Nanobody design against a DUF86 domain-containing protein

The target is a DUF86 domain-containing protein from the Parcubacteria group.

Target sequence: MIFHSMDPELKRKIQRLQGYFNDLSPYLDMDTDALLGNKEKLASMERFFQLMADEAFDTNSAIAYELGNEIPESNRSTFIVLSDLGVLERNFAEKIAGSAGVRNAIIHDYEKLQKKKLIEDIKKFVELYKEYIKILINRFVQEK

Starting nanobody, numbered sequentially along the chain: EVQLVESGGGLVQAGGSLRLSCVASGITSLFFNMAWYRQPPGNERDWVATINPRRALYADSVKGRFTVSRDNAKNTLYLQMNSLEPEDTATYYCWDRWLSIWGQGTLVTVSS

This is the structural model for those sequences.
């Protein structure tokens, strides 16, 4: 049985994910201390992480609706629903779902007392997002 | 399979210039995301510069002296190094972020 999984709208969402990942990635190479000392670059890192995470939540919701006619209840649950639908491995989904908490901290955190931890968390989650994007490309973009 | 091969290293006097190349063979990512790192003798690899389709970013130690660029048609990453200092002595590596692969490295020695 030949399965065609290319959806033009889903492909565009995945391409935006790749774009935001690329926009974020130069800041991943900077030392944490260098980022802490540069407000503009730190703000850019935070902004691109937020954009990437939000696009992932939207992409997950689109997949969840298309595959299972489900509407996830929260940004975190969008990853868990993909695990239930067999798109993501369960332990991986639970790990990457924590990125919703980091995204919320970026939006609501006026204090910079935890900037070092935020940078470290972003760097860790970005590695999960790289794998997540590869999984989506393999499942939904590559021709069969 | 994709391989990255650096070249252009060598011995150069302080104040001099050198251009490094990194040629990718095989299928590479459409959304390239590549970097130069260097490993001074006896030390860990240090980030030098990163480039993607939209911009380049540099370590403070090389900003204004080094320029990273890419020739998409030749699938080649470049590092133009000007105003070289003895502290720039290192093995230079290119790296592809999406594929998580390193080149073999090219040695740059800057003499005083």
């Amino acid at each position: 049985m030949i399965f065609h999984s290319m959806d033009p709208e889903l492909k565009r969402k995945i391409q935006r994910l790749q774009g935001y990942f690329n926009d974020l990635s130069p800041y991943l190479d900077m030392d944490t201390d260098a980022l802490l000392g540069n407000k503009e670059k730190l703000a850019s890192m935070e902004r691109f992480f937020q954009l990437m995470a939000d696009e992932a939540f939207d992409t997950n919701s689109a997949i969840a609706y298309e595959l299972g006619n489900e509407i996830p209840e929260s940004n975190r649950s969008t990853f868990i629903v993909l695990s239930d639908l067999g798109v993501l491995e369960r332990n991986f989904a639970e790990k990457i779902a924590g990125s919703a908490g980091v995204r919320n901290a970026i939006i609501h955190d006026y204090e910079k007392l935890q900037k070092k931890k935020l940078i470290e968390d972003i760097k860790k989650f970005v590695e999960l997002y790289k794998e997540y994007i590869k999984i989506l490309i393999n499942r939904f973009v590559q021709e069969k | 399979e994709v391989q990255l091969v650096e070249s252009g290293g060598g011995l150069v006097q302080a104040g001099g210039s050198l251009r490094l190349s990194c040629v990718a063979s095989g299928i590479t990512s459409l959304f390239f995301n590549m970097a130069w790192y260097r490993q001074p003798p006896g030390n860990e690899r240090d980030w030098v510069a990163t480039i993607n389709p939209r911009r380049a970013l540099y370590a403070d130690s090389v900003k204004g002296r080094f320029t990273v660029s890419r020739d998409n048609a030749k699938n080649t990453l470049y590092l133009q190094m000007n105003s070289l200092e003895p502290e720039d002595t290192a093995t230079y590596y290119c790296w592809d972020r999406w594929l998580s692969i390193w080149g073999q490295g090219t040695l740059v020695t800057v003499s005083s």

None of these binders has been made or tested, and every structure and binding effect is a prediction.

Round 1. Problem: The nanobody's Thr50 touches target Pro26 and hydrogen-bonds to Asp29, while its Arg54 forms a salt bridge with Asp23. Its Arg97 pairs with Asp29 and contacts Phe21, Ser25 and Lys130. What does T50L/R54A/R97E do? Solution: It comes out far behind in the prediction, with no reliable docking, so the starting sequence remains the working design. All three substitutions remove partners of target aspartates, a plausible cause, though their effects cannot be separated.

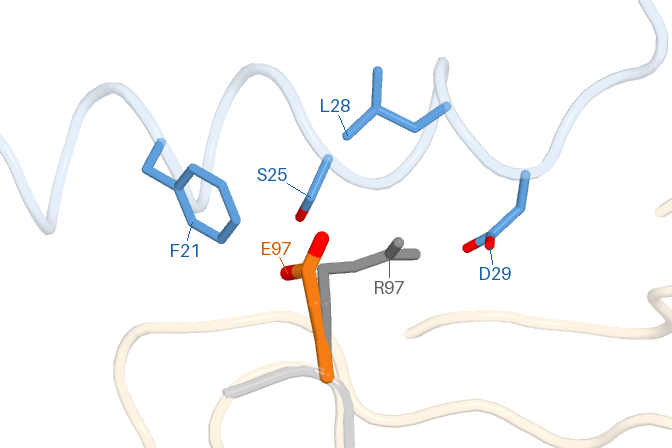
R97E, laid onto the earlier design's pose, is shown near target Phe21, Ser25, Leu28 and Asp29, with the old side chain gray, the new one orange and target residues blue. Dashes in these pictures mark polar contacts in a single prediction; the discussion ignores those that don't recur across predictions.

Round 2. Problem: In CDR1, Phe31 lies against target Gln15 and Gln18 and bonds to Asn22 through its backbone, while Phe32 grazes Asn22. In CDR3, Trp98 contacts Gln18, Phe21, Asn22, Lys130, Ile133 and Lys134. How does F31L/F32P/W98F fare? Solution: Predicted binding is about level, and the substitutions are not kept. Leu31 makes no lasting contact, Pro32 rests on Asn22, and Phe98 covers Phe21, Lys130 and Lys134. A smaller aromatic ring seems tolerable at 98, at least in this combination.

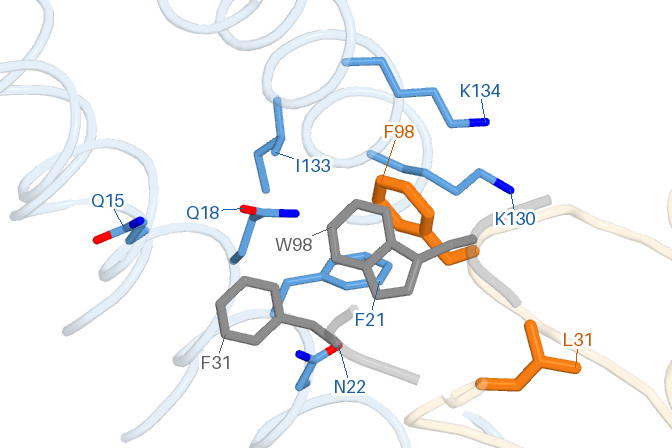
W98F and F31L are shown with target Gln15, Gln18, Phe21, Asn22, Lys130, Ile133 and Lys134.

Round 3. Problem: Thr50, in CDR2, sits against target Pro26 and hydrogen-bonds to Asp29. What follows from T50I? Solution: The variant is predicted to bind far worse and is set aside. The model finds no convincing placement for it. Isoleucine branches like threonine but is larger and has no hydroxyl, so it probably crowds Asp29 while depriving it of a partner.

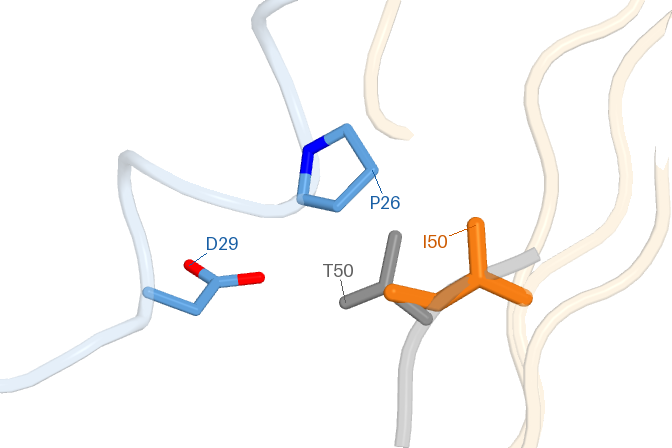
T50I is shown beside target Pro26 and Asp29.

Round 4. Problem: The nanobody's Phe32 only brushes target Asn22. What is the effect of F32N? Solution: It comes out ahead in the prediction and becomes the working design. Asn32 also just brushes Asn22. Elsewhere, Arg97 gains a salt bridge to target Glu127, Trp98 reaches Ile137 and Asn33 settles against Ser25, although hydrogen bonds from Arg55 to Asp23 and Trp98 to Asn22 disappear. The benefit may be indirect, through the shape of CDR1.

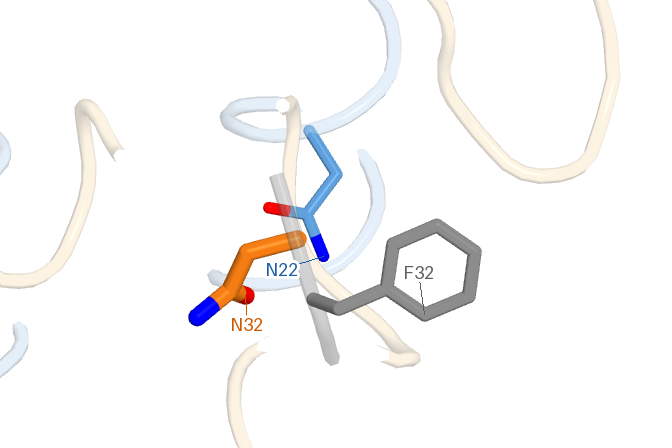
F32N is shown beside target Asn22.

Round 5. Problem: Arg97, in CDR3, now bridges target Asp29 and Glu127, lies along Phe21 and Leu28, and bonds to Lys130 through its backbone. What does R97E do alone? Solution: Predicted binding falls sharply, no dependable complex emerges, and Arg97 stays. Glutamate brings a negative charge between acidic target residues, likely turning attraction into repulsion. This substitution could by itself account for round 1.

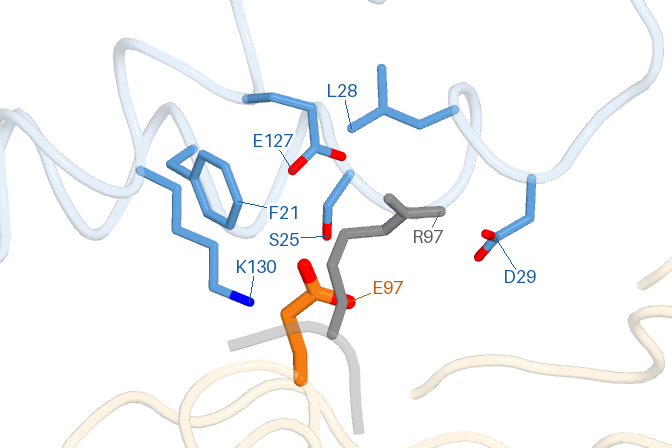
R97E is shown with target Phe21, Ser25, Leu28, Asp29, Glu127 and Lys130.

Round 6. Problem: Asn52, in CDR2, hydrogen-bonds to the backbone of target Asn22. How does N52Y compare? Solution: The prediction puts it far behind, without a trustworthy binding position, and it is dropped. A short amide can bond to a helix backbone at close range, whereas a tyrosine ring probably needs more room than this spot offers.

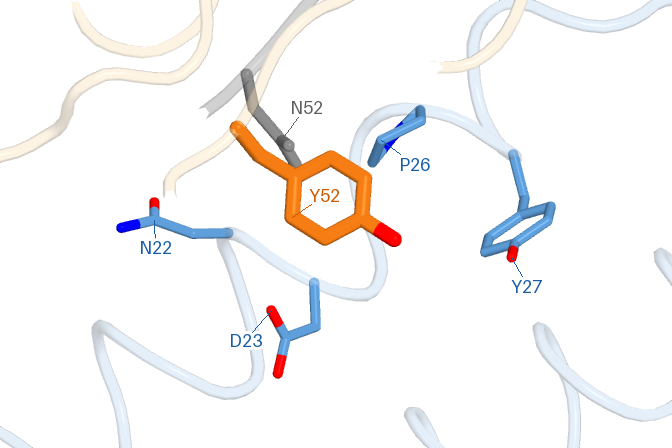
N52Y is shown near target Asn22, Asp23, Pro26 and Tyr27.

Round 7. Problem: The nanobody's Ala35, in CDR1, makes only glancing contact with target Asp29. What comes of A35L? Solution: It is predicted to bind much worse, so alanine stays. Leu35 hardly meets Asp29 either, and the nanobody's Tyr37 stops packing against that residue, while Arg54 and Arg97 make small gains. The contacts do not explain so large a drop, though added bulk may disturb the side chains around Asp29.

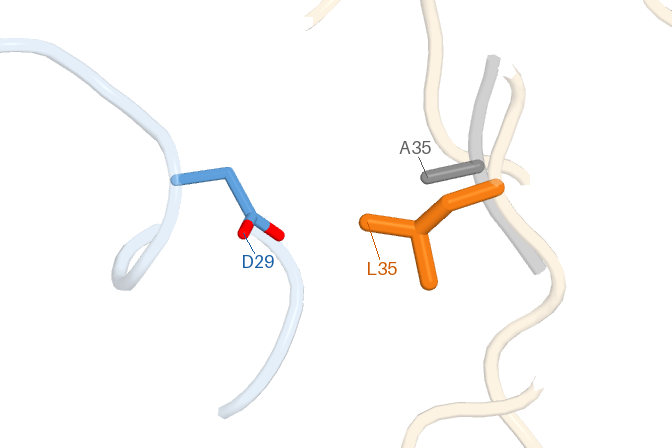
A35L is shown beside target Asp29.

Round 8. Problem: The nanobody's Trp98 spreads over target Gln18, Phe21, Lys130, Ile133, Lys134 and Ile137, and its backbone bonds to Lys134. What happens with W98S? Solution: The variant trails far behind in the prediction and is discarded. Ser98 keeps the backbone bond but none of the packing, and new bonds from Arg55 to target Asp23 do not compensate. Together with round 2, this suggests that the largely nonpolar patch needs a ring to cover it.

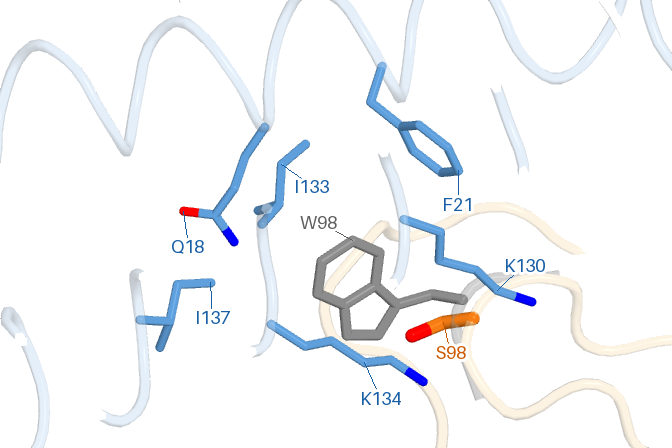
W98S is shown with target Gln18, Phe21, Lys130, Ile133, Lys134 and Ile137.

Round 9. Problem: Asn33, in CDR1, hydrogen-bonds to the backbone of target Asn22 and rests on Ser25. Where does N33L land? Solution: It comes out behind in the prediction and is not carried forward. Leu33 packs against Phe21, Asn22 and Ser25 but loses the hydrogen bond, and the nanobody's Trp98 slips off Gln18. A bulky nonpolar side chain may fit poorly so close to the helix.

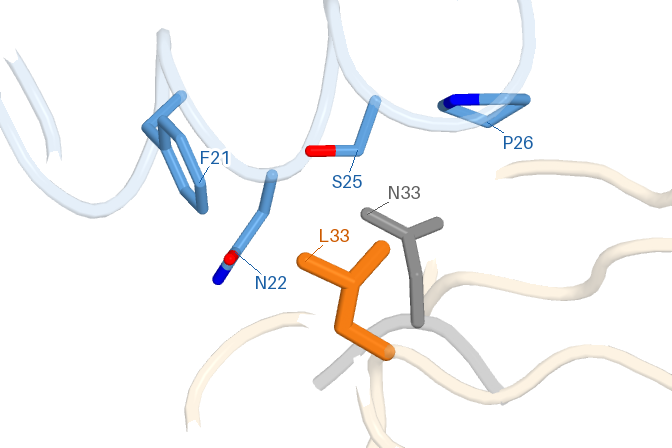
N33L is shown with target Phe21, Asn22, Ser25 and Pro26.

Round 10. Problem: Leu57, in CDR2, nestles against target Pro26, Tyr27 and Lys41. What does L57R bring? Solution: Much worse binding is predicted, with no credible docking, and leucine is retained. The proline and tyrosine rings suit a compact nonpolar partner. Arginine probably fits them less well, and it brings a positive charge close to Lys41.

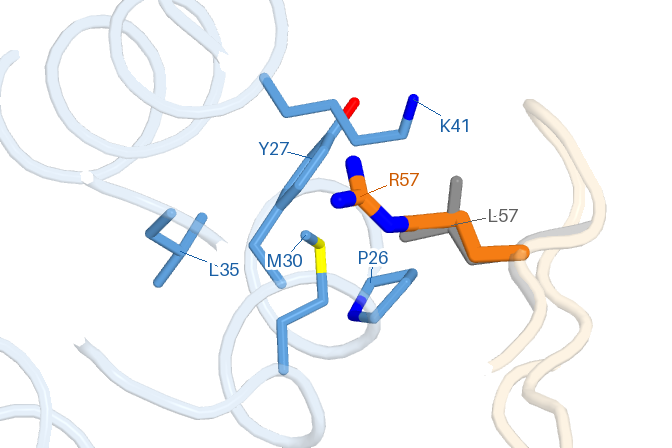
L57R, laid onto the earlier design's pose, is shown near target Pro26, Tyr27, Met30, Leu35 and Lys41.

Round 11. Problem: The nanobody's Thr28 has no consistent target contact, Asn33 meets target Asn22 and Ser25, and Arg54 pairs with Asp23. How does T28I/N33T/R54K fare? Solution: It is predicted to bind better, and all three substitutions enter the working design. Thr33 keeps the bond to the Asn22 backbone, adds one to Ser25 and reaches Pro26. Lys54 preserves the salt bridge and also packs against Asp23, while Ile28 stays clear of the target. A closer fit at 33 or 54 is plausible, but no single substitution can be credited.

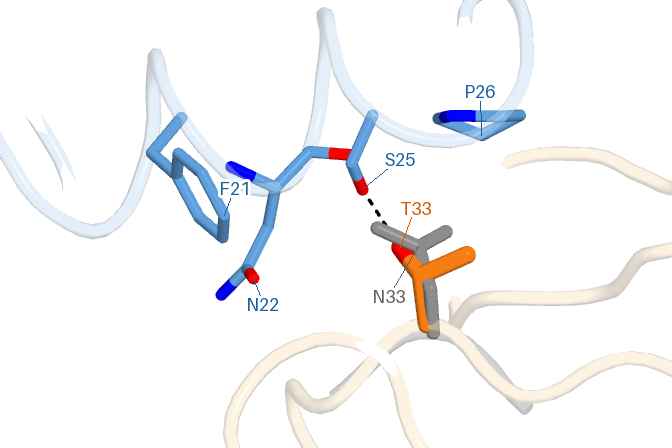
N33T is shown with target Phe21, Asn22, Ser25 and Pro26.

Round 12. Problem: In CDR2, Lys54 pairs with target Asp23, Arg55 bonds to that residue's backbone, and Leu57 touches Pro26, Tyr27 and Lys41. What results from K54R/R55G/L57R? Solution: The set lands far behind in the prediction, lacks a reliable pose and is dropped. Arg54 was present in earlier working designs, whereas L57R alone had a similar effect in round 10, making it the likeliest cause. The share due to Gly55 is unknown.

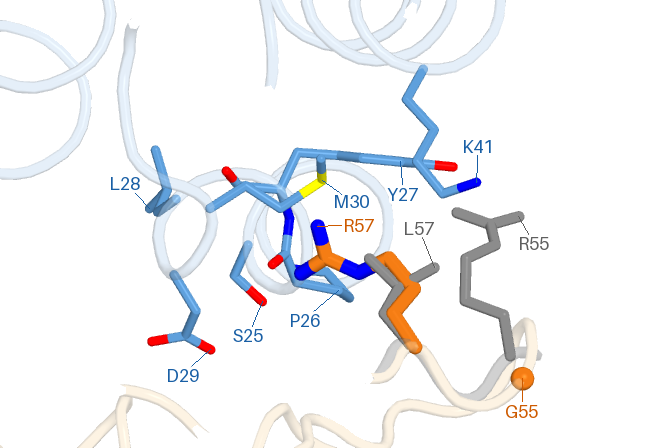
L57R and R55G, laid onto the earlier design's pose, are shown near target Pro26, Tyr27, Met30 and Lys41.

Round 13. Problem: The nanobody's Phe31 bonds through its backbone to target Asn22, and Lys54 pairs with Asp23. Arg97 bridges Asp29 and Glu127 while contacting Phe21, Ser25, Leu28 and Lys130. What does F31D/K54R/R97G do? Solution: Predicted binding is far worse, with the docking left uncertain, so the working design stands. Glycine removes both the charge and the packing of Arg97, which probably matters most, although Asp31 may contribute.

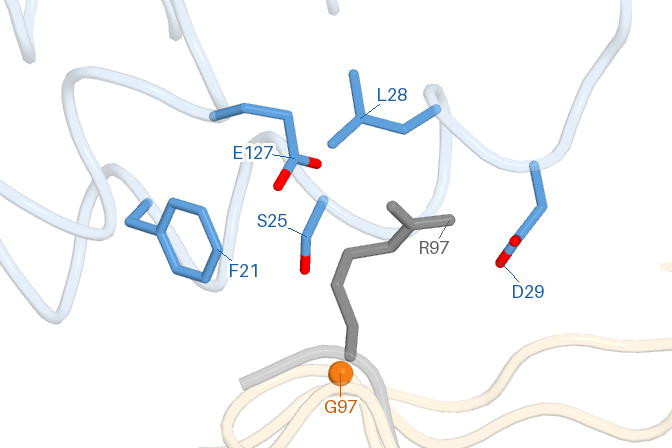
R97G, laid onto the earlier design's pose, is shown with target Phe21, Ser25, Leu28, Asp29 and Glu127.

Round 14. Problem: The nanobody's Thr33 hydrogen-bonds to target Ser25 and the Asn22 backbone, and packs against Ser25 and Pro26. What is the effect of T33A? Solution: The two designs are roughly tied in the prediction, and threonine stays. Ala33 makes only a bond from its own backbone to Asn22. Since alanine is tolerated and leucine fell behind, small size seems to count for more here than side-chain hydrogen bonds.

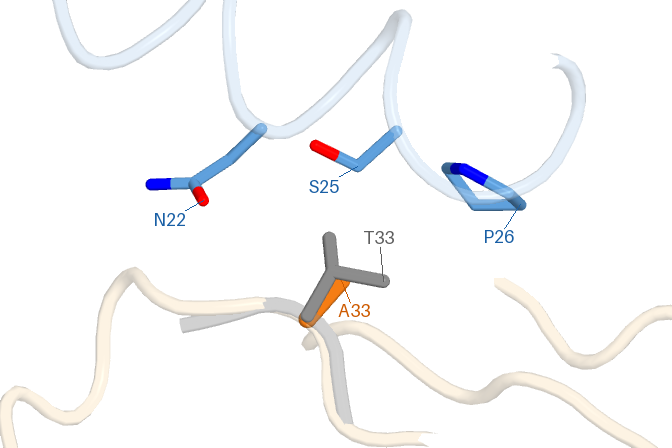
T33A is shown with target Asn22, Ser25 and Pro26.

Round 15. Problem: The nanobody's Asn32 grazes target Asn22, Arg97 bridges Asp29 and Glu127, and Ser100 hydrogen-bonds to Lys130. How does N32K/R97Y/S100K compare? Solution: It is predicted to bind far worse, yields no convincing complex and is not kept. Tyrosine cannot form the salt bridges of Arg97, and Lys100 would put a like charge beside target Lys130. Either could hurt, and the role of Lys32 is unresolved.

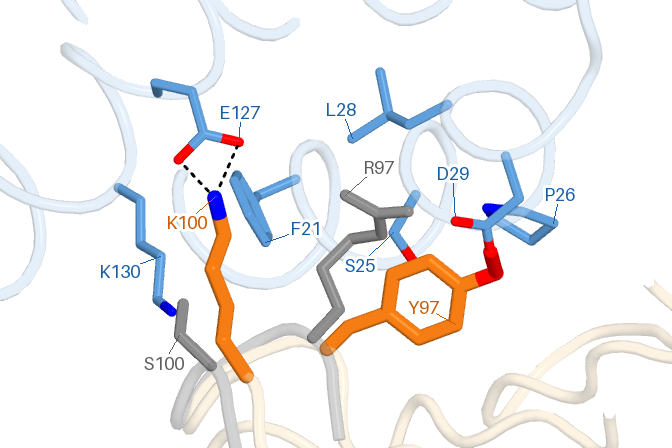
R97Y and S100K are shown with target Phe21, Leu28, Asp29, Glu127 and Lys130.

Round 16. Problem: Arg55, in CDR2, hydrogen-bonds to the backbone of target Asp23. What follows from R55V? Solution: This variant comes out ahead in the prediction and takes over as the working design. Val55 packs against Pro26 and the nanobody's Leu57 reaches Met30, although Phe31 loses its backbone bond to Asn22. A compact nonpolar group on the proline ring is probably worth more than the flexible arginine's bond, which comes and goes between designs.

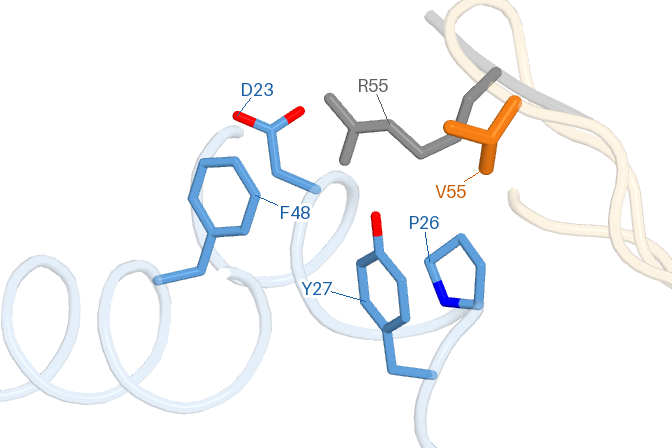
R55V is shown near target Asp23, Pro26, Tyr27 and Phe48.

Round 17. Problem: The nanobody's Leu57 touches target Pro26, Tyr27, Met30 and Lys41, Arg97 bridges Asp29 and Glu127, and Leu99 brushes Lys134. What comes of L57V/R97F/L99Y? Solution: The prediction places it far behind, and none of the substitutions is kept. Val57 reaches only Pro26, Tyr99 makes no stable contact, and Tyr37 no longer packs on Asp29. Phe97 lies against Phe21, Ser25, Leu28 and Asp29 but forms no salt bridges. Lost charge pairing and thinner packing at 57 may both contribute.

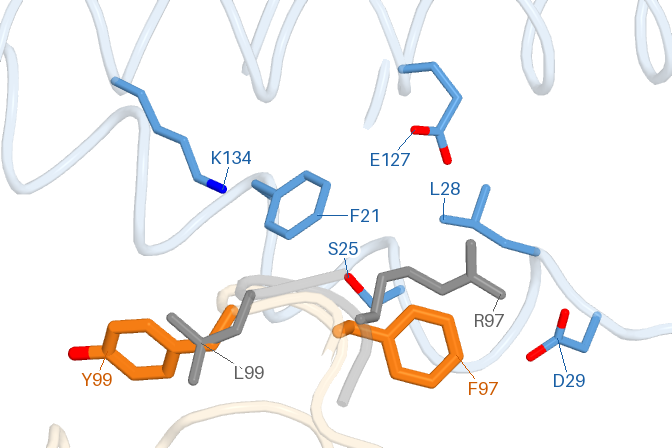
R97F and L99Y are shown with target Phe21, Ser25, Leu28, Asp29, Glu127 and Lys134.

Round 18. Problem: The nanobody's Leu57 sits among target Pro26, Tyr27, Met30 and Lys41. What does L57Y do? Solution: Far worse binding is predicted, with no dependable placement, so leucine stays. Tyrosine is uncharged yet fares as poorly as arginine, which suggests that this site restricts size and shape.

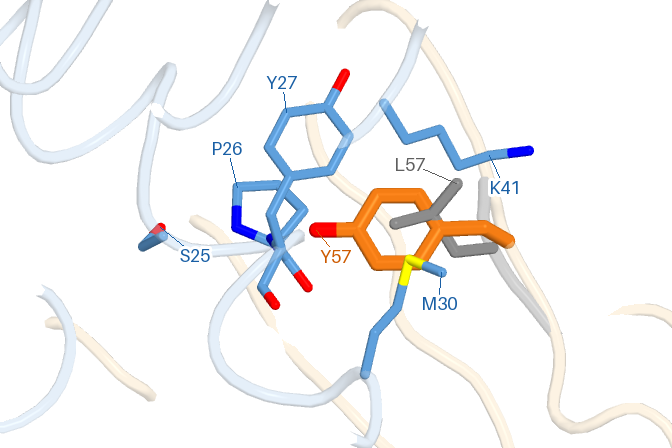
L57Y, laid onto the earlier design's pose, is shown with target Ser25, Pro26, Tyr27, Met30 and Lys41.

The best design carries T28I/F32N/N33T/R54K/R55V. It is predicted to bind far better than the starting nanobody, and its interface is modelled with confidence.

Final sequence: EVQLVESGGGLVQAGGSLRLSCVASGIISLFNTMAWYRQPPGNERDWVATINPKVALYADSVKGRFTVSRDNAKNTLYLQMNSLEPEDTATYYCWDRWLSIWGQGTLVTVSS

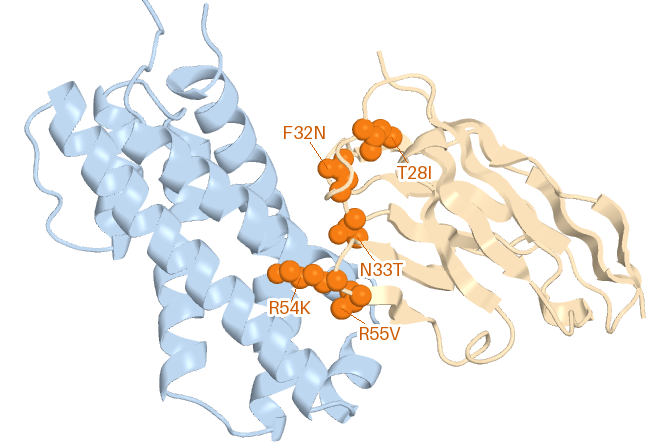
The whole final complex is shown with the target pale blue, the binder pale orange and the side chains that differ from the start as orange spheres.

The predictions favor a binder that supplies polar partners to target Asp29 and covers the nonpolar surfaces nearby. Arg97 supplies a long, positive side chain between Asp29 and Glu127, and every variant that replaces it falls far behind. Thr50 and framework Tyr37 also hydrogen-bond to Asp29, and framework Trp47 packs against Asp29 and Met30. Position 98 favors an aromatic ring over target Phe21 and the Lys130 to Ile137 stretch, while Val55 and Leu57 provide compact nonpolar cover around Pro26. Along the target helix bearing Asn22, the favored pattern is a small residue at 33, a short amide at 52 and a positive charge at 54 facing Asp23. At 32, which scarcely meets the target, asparagine is preferred to phenylalanine.

The predictions argue against a negative charge at 97, a nonpolar replacement for the hydroxyl at 50, a tiny side chain at 98, and added bulk at 33, 35, 52 or 57.